Student: A tyrosine in a loop of this target lies against both a helix and a loop of the binder. The target is a reverse transcriptase-like protein from an Actinomycetes bacterium, and the binder is an 87-residue minibinder.

Target: MEVDLCRLLRQAPARPDRQPVVVVVRLFTDGGARGNPGPAAYAYVLEREDGEVLASEGRAIGVATNNVAEYSGLVEGLRKAIELGLTHVELVSDSELMVKQMRGEYRVKNEGLKELFLEASRLARTVGTVEYRHVRREQNKLADQLVNDALDAAE

Starting binder: QPPPVTNDEEEAALELILRFLEEFPDLSEAELRARGEARLEALARRLAEASGEGLSEEERQRRYERLKEDFYGWLQDDIENYEPVPQ

Folding the sequences together gives this model.
Amino acid sequence: MEVDLCRLLRQAPARPDRQPVVVVVRLFTDGGARGNPGPAAYAYVLEREDGEVLASEGRAIGVATNNVAEYSGLVEGLRKAIELGLTHVELVSDSELMVKQMRGEYRVKNEGLKELFLEASRLARTVGTVEYRHVRREQNKLADQLVNDALDAAE
Amino acid sequence: QPPPVTNDEEEAALELILRFLEEFPDLSEAELRARGEARLEALARRLAEASGEGLSEEERQRRYERLKEDFYGWLQDDIENYEPVPQ
Repeated sequence: MEVDLCRLLRQAPARPDRQPVVVVVRLFTDGGARGNPGPAAYAYVLEREDGEVLASEGRAIGVATNNVAEYSGLVEGLRKAIELGLTHVELVSDSELMVKQMRGEYRVKNEGLKELFLEASRLARTVGTVEYRHVRREQNKLADQLVNDALDAAE
Repeated sequence: QPPPVTNDEEEAALELILRFLEEFPDLSEAELRARGEARLEALARRLAEASGEGLSEEERQRRYERLKEDFYGWLQDDIENYEPVPQ
């Protein structure tokens, strides 16, 4: 379900004596494979701080590894954020490896995954400000459910 | 048809894998695989026993084999993708 950016901007309060309003949106992402490699899917959920879902998607991507699926969710989520005109996004993921790679705390070794990492990095620069936060799966339930739904449908 | 690995089981395995890779930055991929598999085998055994209330011994063994197979795949994936930043 996608949300019109114009509606989001119209809902933002005016603050006459303050800095321009920066809309902070959370981008929840997930990816998984059944087998590794195996049938895989990604998901993202773009959500305002008040919990309104602006956009979400779960999509099967064929046979891939778990790490490719995780990065696919990040890439597609950032593309949607750009489409919606968002300029400040907090990425929330239960992939500690990906979060630390995007933060520069780990390097990316595999050439195929490096291509996705570079694309995610380019997209993040296009957004403007992207912060990366690792959470446990309990805090990423909607994205997790969308991945599972996409995998179930593809069977 | 054996049930899929649960989210909690997957999370435990991926956490173990990442902590293990961080602990041994200088091992070869073959050494990482051998040692990582041993740790994941122990984890799979504990998880299969913990989920075994009401399960037969055959069911626990099938659970253990399924967990081990998935854990080894995730280990290999992360071995191929993880590289530390020098301290």

Tutor: That is the target's Tyr106, which meets the binder's Leu18, Glu22, Tyr82 and Val85. All structures and binding changes here are computed, and none is confirmed by measurement.

Student: In the first round, would Y82M help or hurt the interaction with the target?

Tutor: The prediction is that it hurts. The binder's Tyr82, in the loop after helix 3, rests against the target's Leu97 and Tyr106. Methionine reaches both, but the binder's Leu18 loses touch with them. A flat, rigid ring may organize this hydrophobic cluster better than a flexible chain. The starting design remains the current lead.

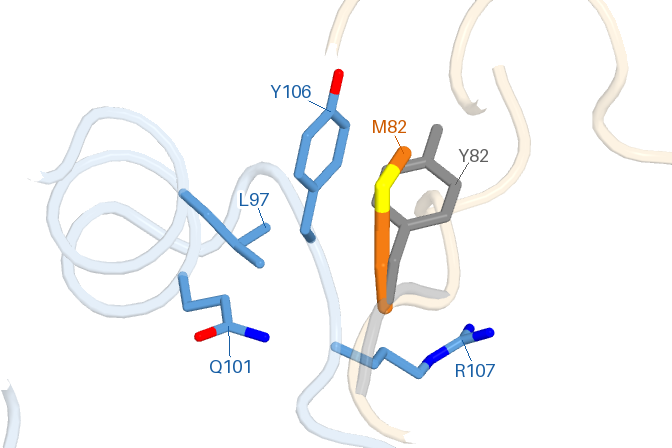
Y82M near the target's Leu97 and Tyr106, with the old side chain gray, the new one orange and target residues blue. Each close-up shows one of several predicted models, with close polar atoms joined by dashes; only those that persist from model to model count as bonds in the text.

Student: My colleague thinks D77E+N81D+P84V binds more poorly than the current lead. Is that true?

Tutor: The predictions agree with your colleague. In helix 3, the binder's Glu77 and Asp81 add hydrogen bonds to the target's Thr65 and Asn67, respectively. Binder Val84, like the proline, only grazes target Arg107, while binder Leu18 loses target Leu97. The added bonds do not explain the decline, and no single edit can be blamed.

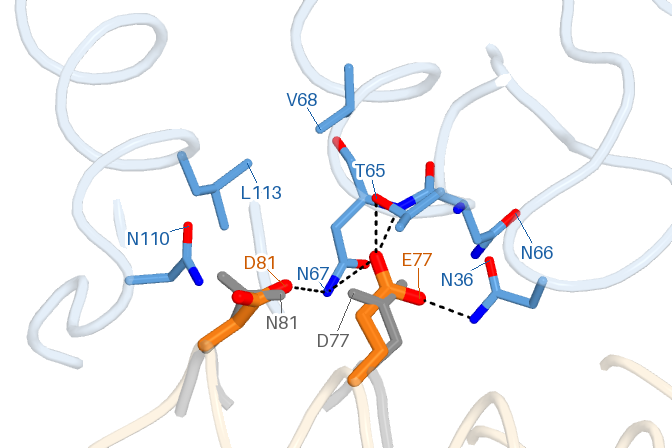
D77E and N81D with the target's Asn36, Thr65, Asn67 and Leu113.

Student: D78K: good idea or bad idea for binding?

Tutor: Bad idea; predicted binding drops sharply. The binder's Asp78, in helix 3, hydrogen-bonds to the target's Asn67 and touches Leu97. With lysine, the complex cannot be placed reliably, so there are no new contacts to read. A long, positive chain plausibly cannot replace a short hydrogen-bond acceptor here.

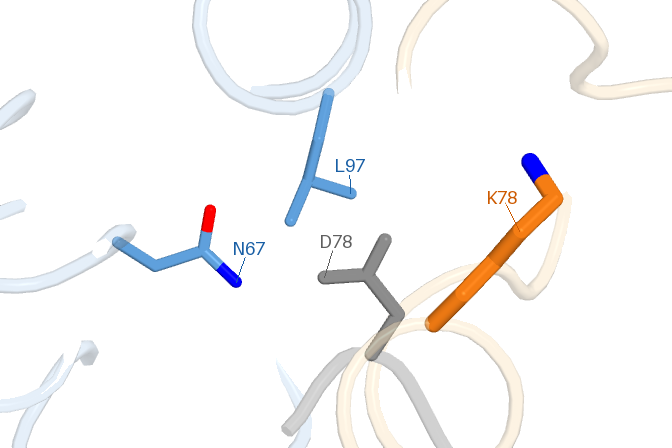
D78K with the target's Asn67 and Leu97.

Student: Is E83R worth synthesizing if I want tighter binding?

Tutor: No, it is expected to bind worse. The binder's Glu83, in the loop, pairs its backbone with the target's Arg107 and forms a salt bridge to that side chain. Arginine keeps the backbone pairing and reaches target Lys109, but it puts like charges together, which probably accounts for the loss.

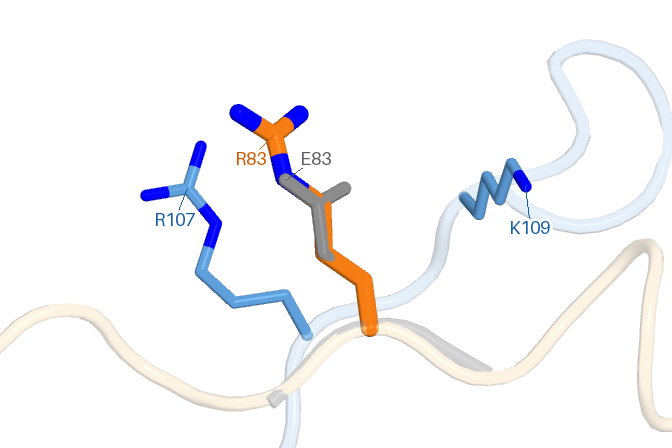
E83R with the target's Arg107 and Lys109.

Student: Does L16F+D77E+D78Q strengthen the binder's hold?

Tutor: No, modelled binding gets much weaker. Binder position 16 has no lasting target contact either way, and Glu77 still bonds to the target's Asn36 and Asn67. Gln78, however, gives up the aspartate's bond to Asn67, and the binder's Glu80 and Asn81 lose backbone pairing with target Asn110 and Lys109. I suspect position 78, though this combination cannot isolate it.

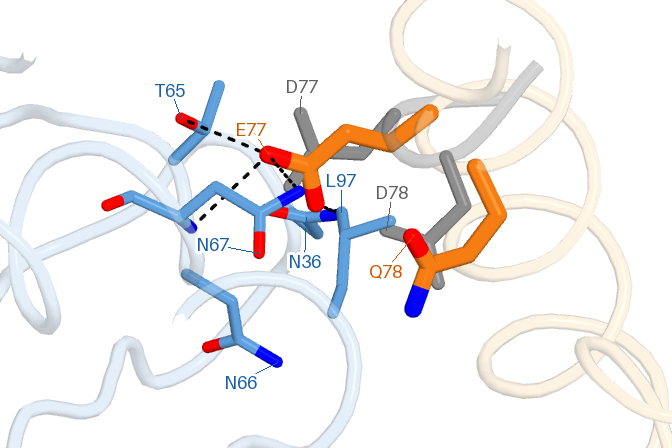
D77E and D78Q with the target's Asn36, Asn67 and Leu97.

Student: Is E11F likely to gain or lose affinity?

Tutor: It is predicted to lose a great deal. The binder's Glu11, in helix 1, forms a salt bridge with the target's Arg136 and a hydrogen bond to the backbone of Arg137. Phenylalanine still leans on Arg136 but can make neither bond. Mere contact seems a poor substitute for charge pairing beside these arginines.

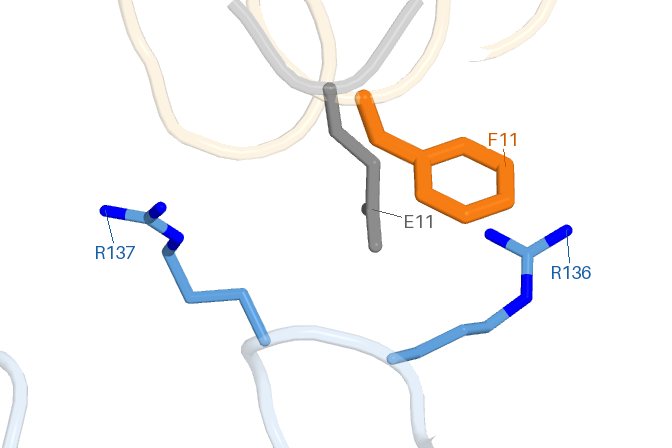
E11F with the target's Arg136 and Arg137.

Student: Would N81F help or hurt?

Tutor: It hurts badly in the model. The binder's Asn81 touches the target's Leu113 and pairs its backbone with Lys109. Phenylalanine keeps both and also reaches target Asn67, Tyr71, Leu97, Gln101 and Val108. The richer contacts do not explain the result; perhaps the ring crowds the site or buries polar groups without offering them partners.

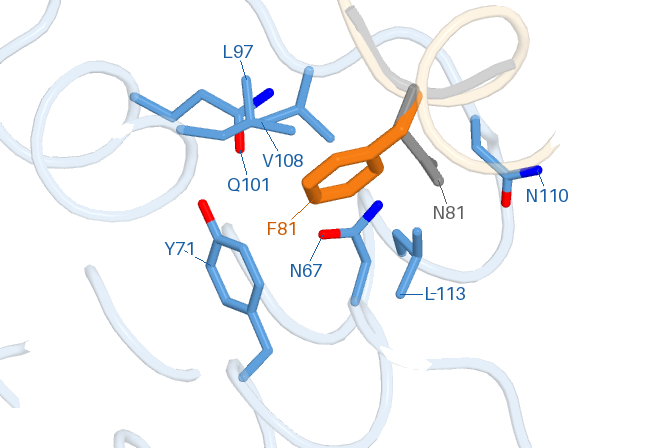
N81F among the target's Asn67, Tyr71, Leu97, Gln101, Val108 and Leu113.

Student: Does E22K bind more poorly than the current lead, as my colleague suspects?

Tutor: Yes, far more poorly by prediction. The binder's Glu22, in helix 1, makes a salt bridge with the target's Lys100 and a hydrogen bond with Tyr106. Lysine finds a new salt bridge to target Glu96, but abandons Tyr106 and sits near the like-charged Lys100. Binder Leu18 also loses target Leu97 and Tyr106, so the reversal appears to unsettle the whole patch.

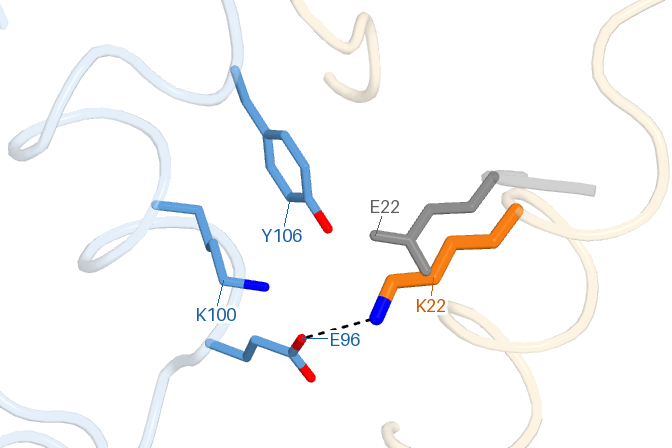
E22K with the target's Glu96, Lys100 and Tyr106.

Student: And L14K, good idea or bad?

Tutor: Good idea; predicted affinity rises. At binder position 14, in helix 1, leucine and lysine both merely brush the target's Asn66. Elsewhere, binder Asn7 gains a hydrogen bond to target Arg137. These contacts explain little, though a polar chain may suit this polar edge better. L14K is carried forward in the current lead.

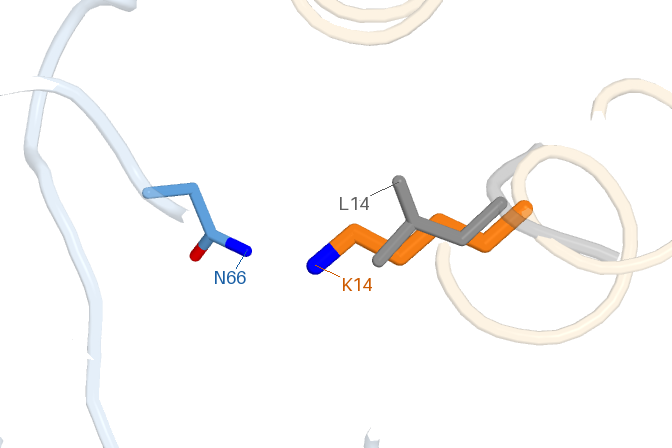
L14K beside the target's Asn66.

Student: Would D78S be worth making for tighter binding?

Tutor: No, it is expected to bind far worse. The binder's Asp78 bonds to the target's Asn67, whereas serine keeps no stable contact. Binder Asp77 also stops nestling against target Thr65, and binder Tyr82 loses target Leu97. With lysine and glutamine in mind, I infer that this spot needs both the reach and the carboxylate of aspartate.

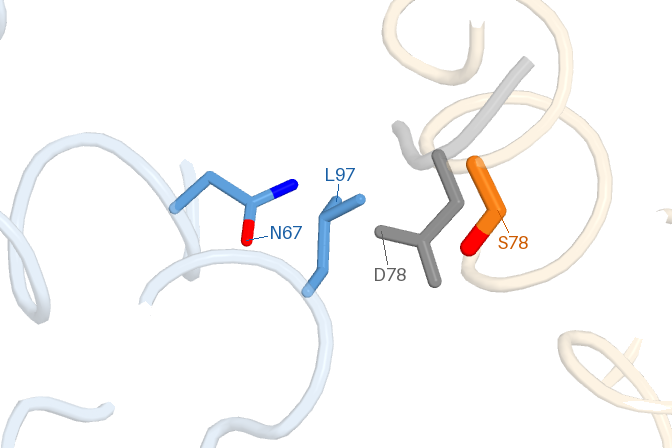
D78S with the target's Asn67 and Leu97.

Student: Does E23Q+E69R+D77E strengthen the hold on the target?

Tutor: No, computed binding weakens. Binder positions 23 and 69 have no persistent target contact before or after. Glu77 adds a hydrogen bond to the target's Thr65, but loses the aspartate's bond to the Asn66 backbone and its snug fit against Asn36. Binder Tyr82 loses target Leu97 too. The edits' shares cannot be separated.

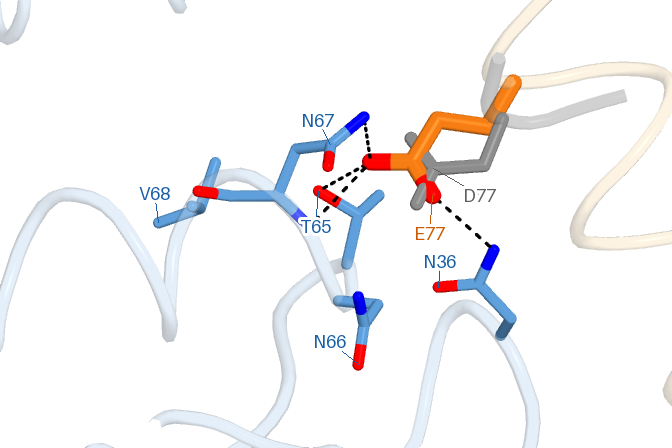
D77E with the target's Asn36, Thr65, Asn66 and Asn67.

Student: Is D77E alone likely to gain or lose affinity?

Tutor: Likely to lose, the model says. Binder Glu77 bonds to the target's Asn36, Thr65 and Asn67, but fits less closely against Asn36 and Thr65 than aspartate and misses the Asn66 backbone. Binder Asn81 loses its backbone bond to target Gln101, and binder Tyr82 loses target Leu97. In this background, the extra methylene may nudge its neighbors out of place.

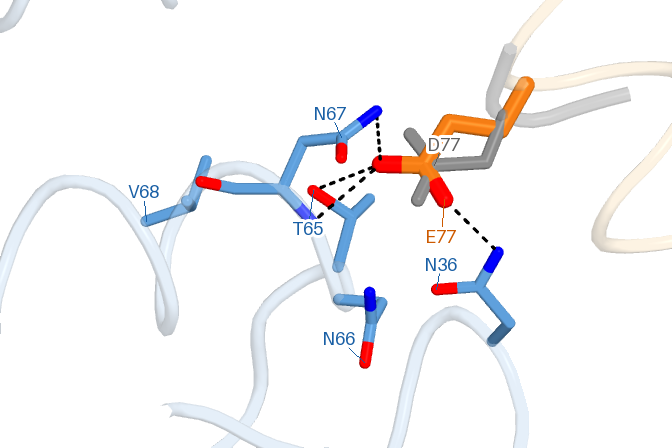
D77E with the target's Asn36, Thr65, Asn66 and Asn67.

Student: Would G73H help or hurt the interaction?

Tutor: Hurt, according to the prediction. The binder's Gly73, in helix 3, scarcely meets the target's Asn36 in the current lead. Histidine lies against that residue, and its backbone hydrogen-bonds to it. Nothing in those contacts accounts for the decline.

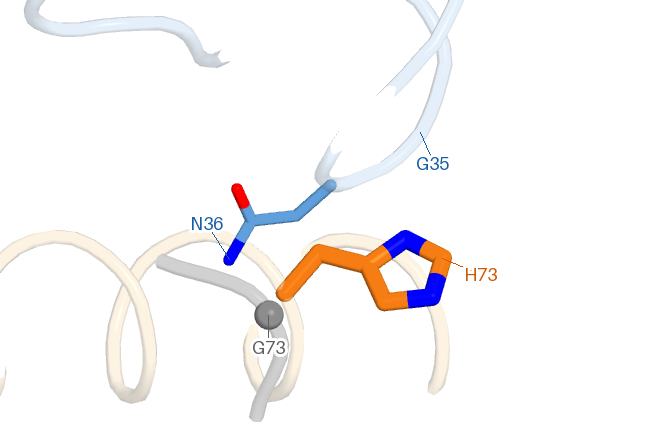
G73H with the target's Gly35 and Asn36.

Student: My colleague expects L18Y to bind more poorly than the current lead. Is that so?

Tutor: Yes, and the predicted loss is large. The binder's Leu18, in helix 1, sits against the target's Glu96, Leu97 and Tyr106. Tyrosine adds hydrogen bonds to target Lys100 and Tyr106 but loses Leu97, and binder Glu22 no longer rests on Tyr106. A compact hydrophobic chain seems to fit better than a large ring with a polar tip.

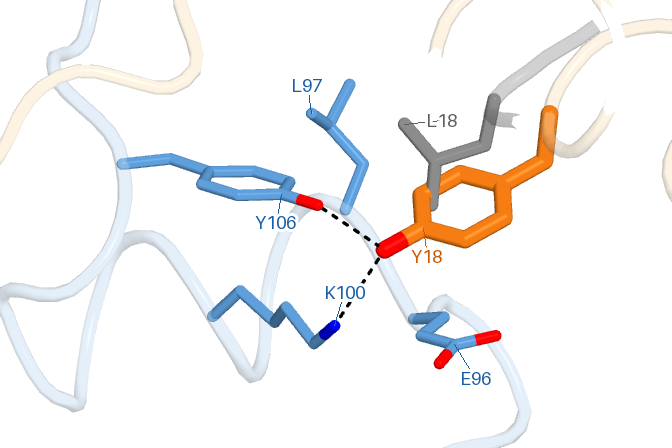
L18Y with the target's Glu96, Leu97, Lys100 and Tyr106.

Student: N81D by itself: good idea or bad?

Tutor: Good idea; modelled binding improves. Binder Asp81 keeps the asparagine's contact with the target's Leu113 and its backbone bonds to Gln101 and Lys109, and adds a hydrogen bond to Asn67. Binder Arg19 gains a bond to target Tyr106, though binder Asp77 loses one to target Asn36. Unlike phenylalanine, aspartate offers Asn67 a partner without extra bulk, which may be the advantage. N81D joins L14K in the current lead.

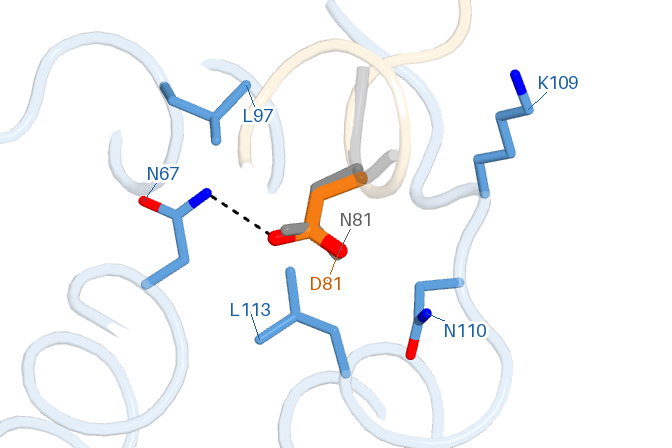
N81D with the target's Asn67, Lys109 and Leu113.

Student: Is N7G+D70N+D77E worth synthesizing for tighter binding?

Tutor: Yes, the prediction is for stronger binding. Binder Gly7 gives up the asparagine's hydrogen bond to the target's Arg137, and binder position 70 has no lasting contact either way. Compared with the current lead's aspartate, Glu77 adds bonds to target Asn36, Thr65 and the Asn66 backbone while keeping Asn67. D77E alone is unfavorable in the earlier background, so Asp81 or the accompanying edits may change how it fits. No single edit earns the credit, and all three are kept.

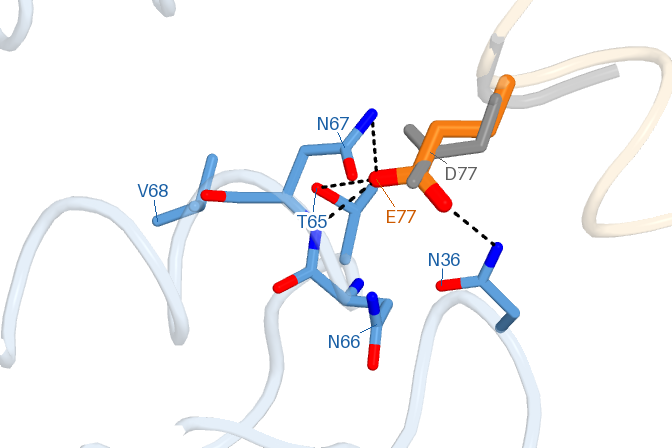
D77E with the target's Asn36, Thr65, Asn66 and Asn67.

Student: Which design comes out best overall?

Tutor: The one carrying N7G+L14K+D70N+D77E+N81D. It is predicted to bind far better than the start, with a confidently modelled interface in which binder Lys14 now hydrogen-bonds to target Asn66.

Final binder: QPPPVTGDEEEAAKELILRFLEEFPDLSEAELRARGEARLEALARRLAEASGEGLSEEERQRRYERLKENFYGWLQEDIEDYEPVPQ

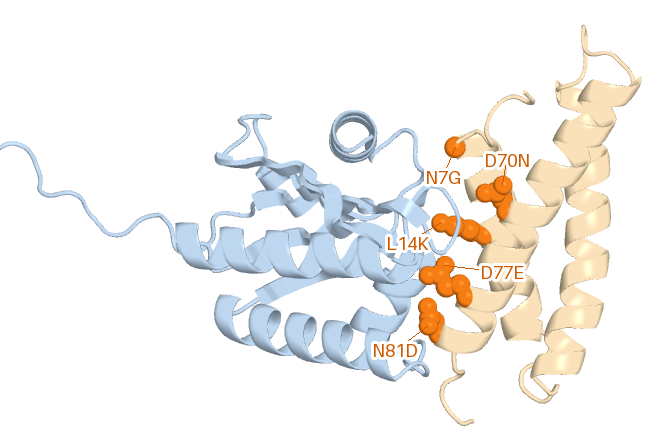
The final complex, with the target pale blue, the binder pale orange and side chains that differ from the start as orange spheres.

Student: So what does this target want from a binder?

Tutor: The predictions favor acidic side chains facing its basic ones: binder Glu11 at target Arg136, Glu22 at Lys100 and Glu83 at Arg107. Around the target's Asn67, they favor short carboxylates at binder positions 78 and 81, with glutamate at 77 appearing in an improvement only in the final combination. The target's Leu97 and Tyr106 are best served by binder Leu18 and Tyr82, and lysine is preferred over leucine at binder position 14.

They argue against reversing the charge at binder positions 22, 78 or 83, shortening Asp78 to serine, and placing rings at 11, 18, 73 or 81. Extra contacts alone do not reliably improve predicted binding.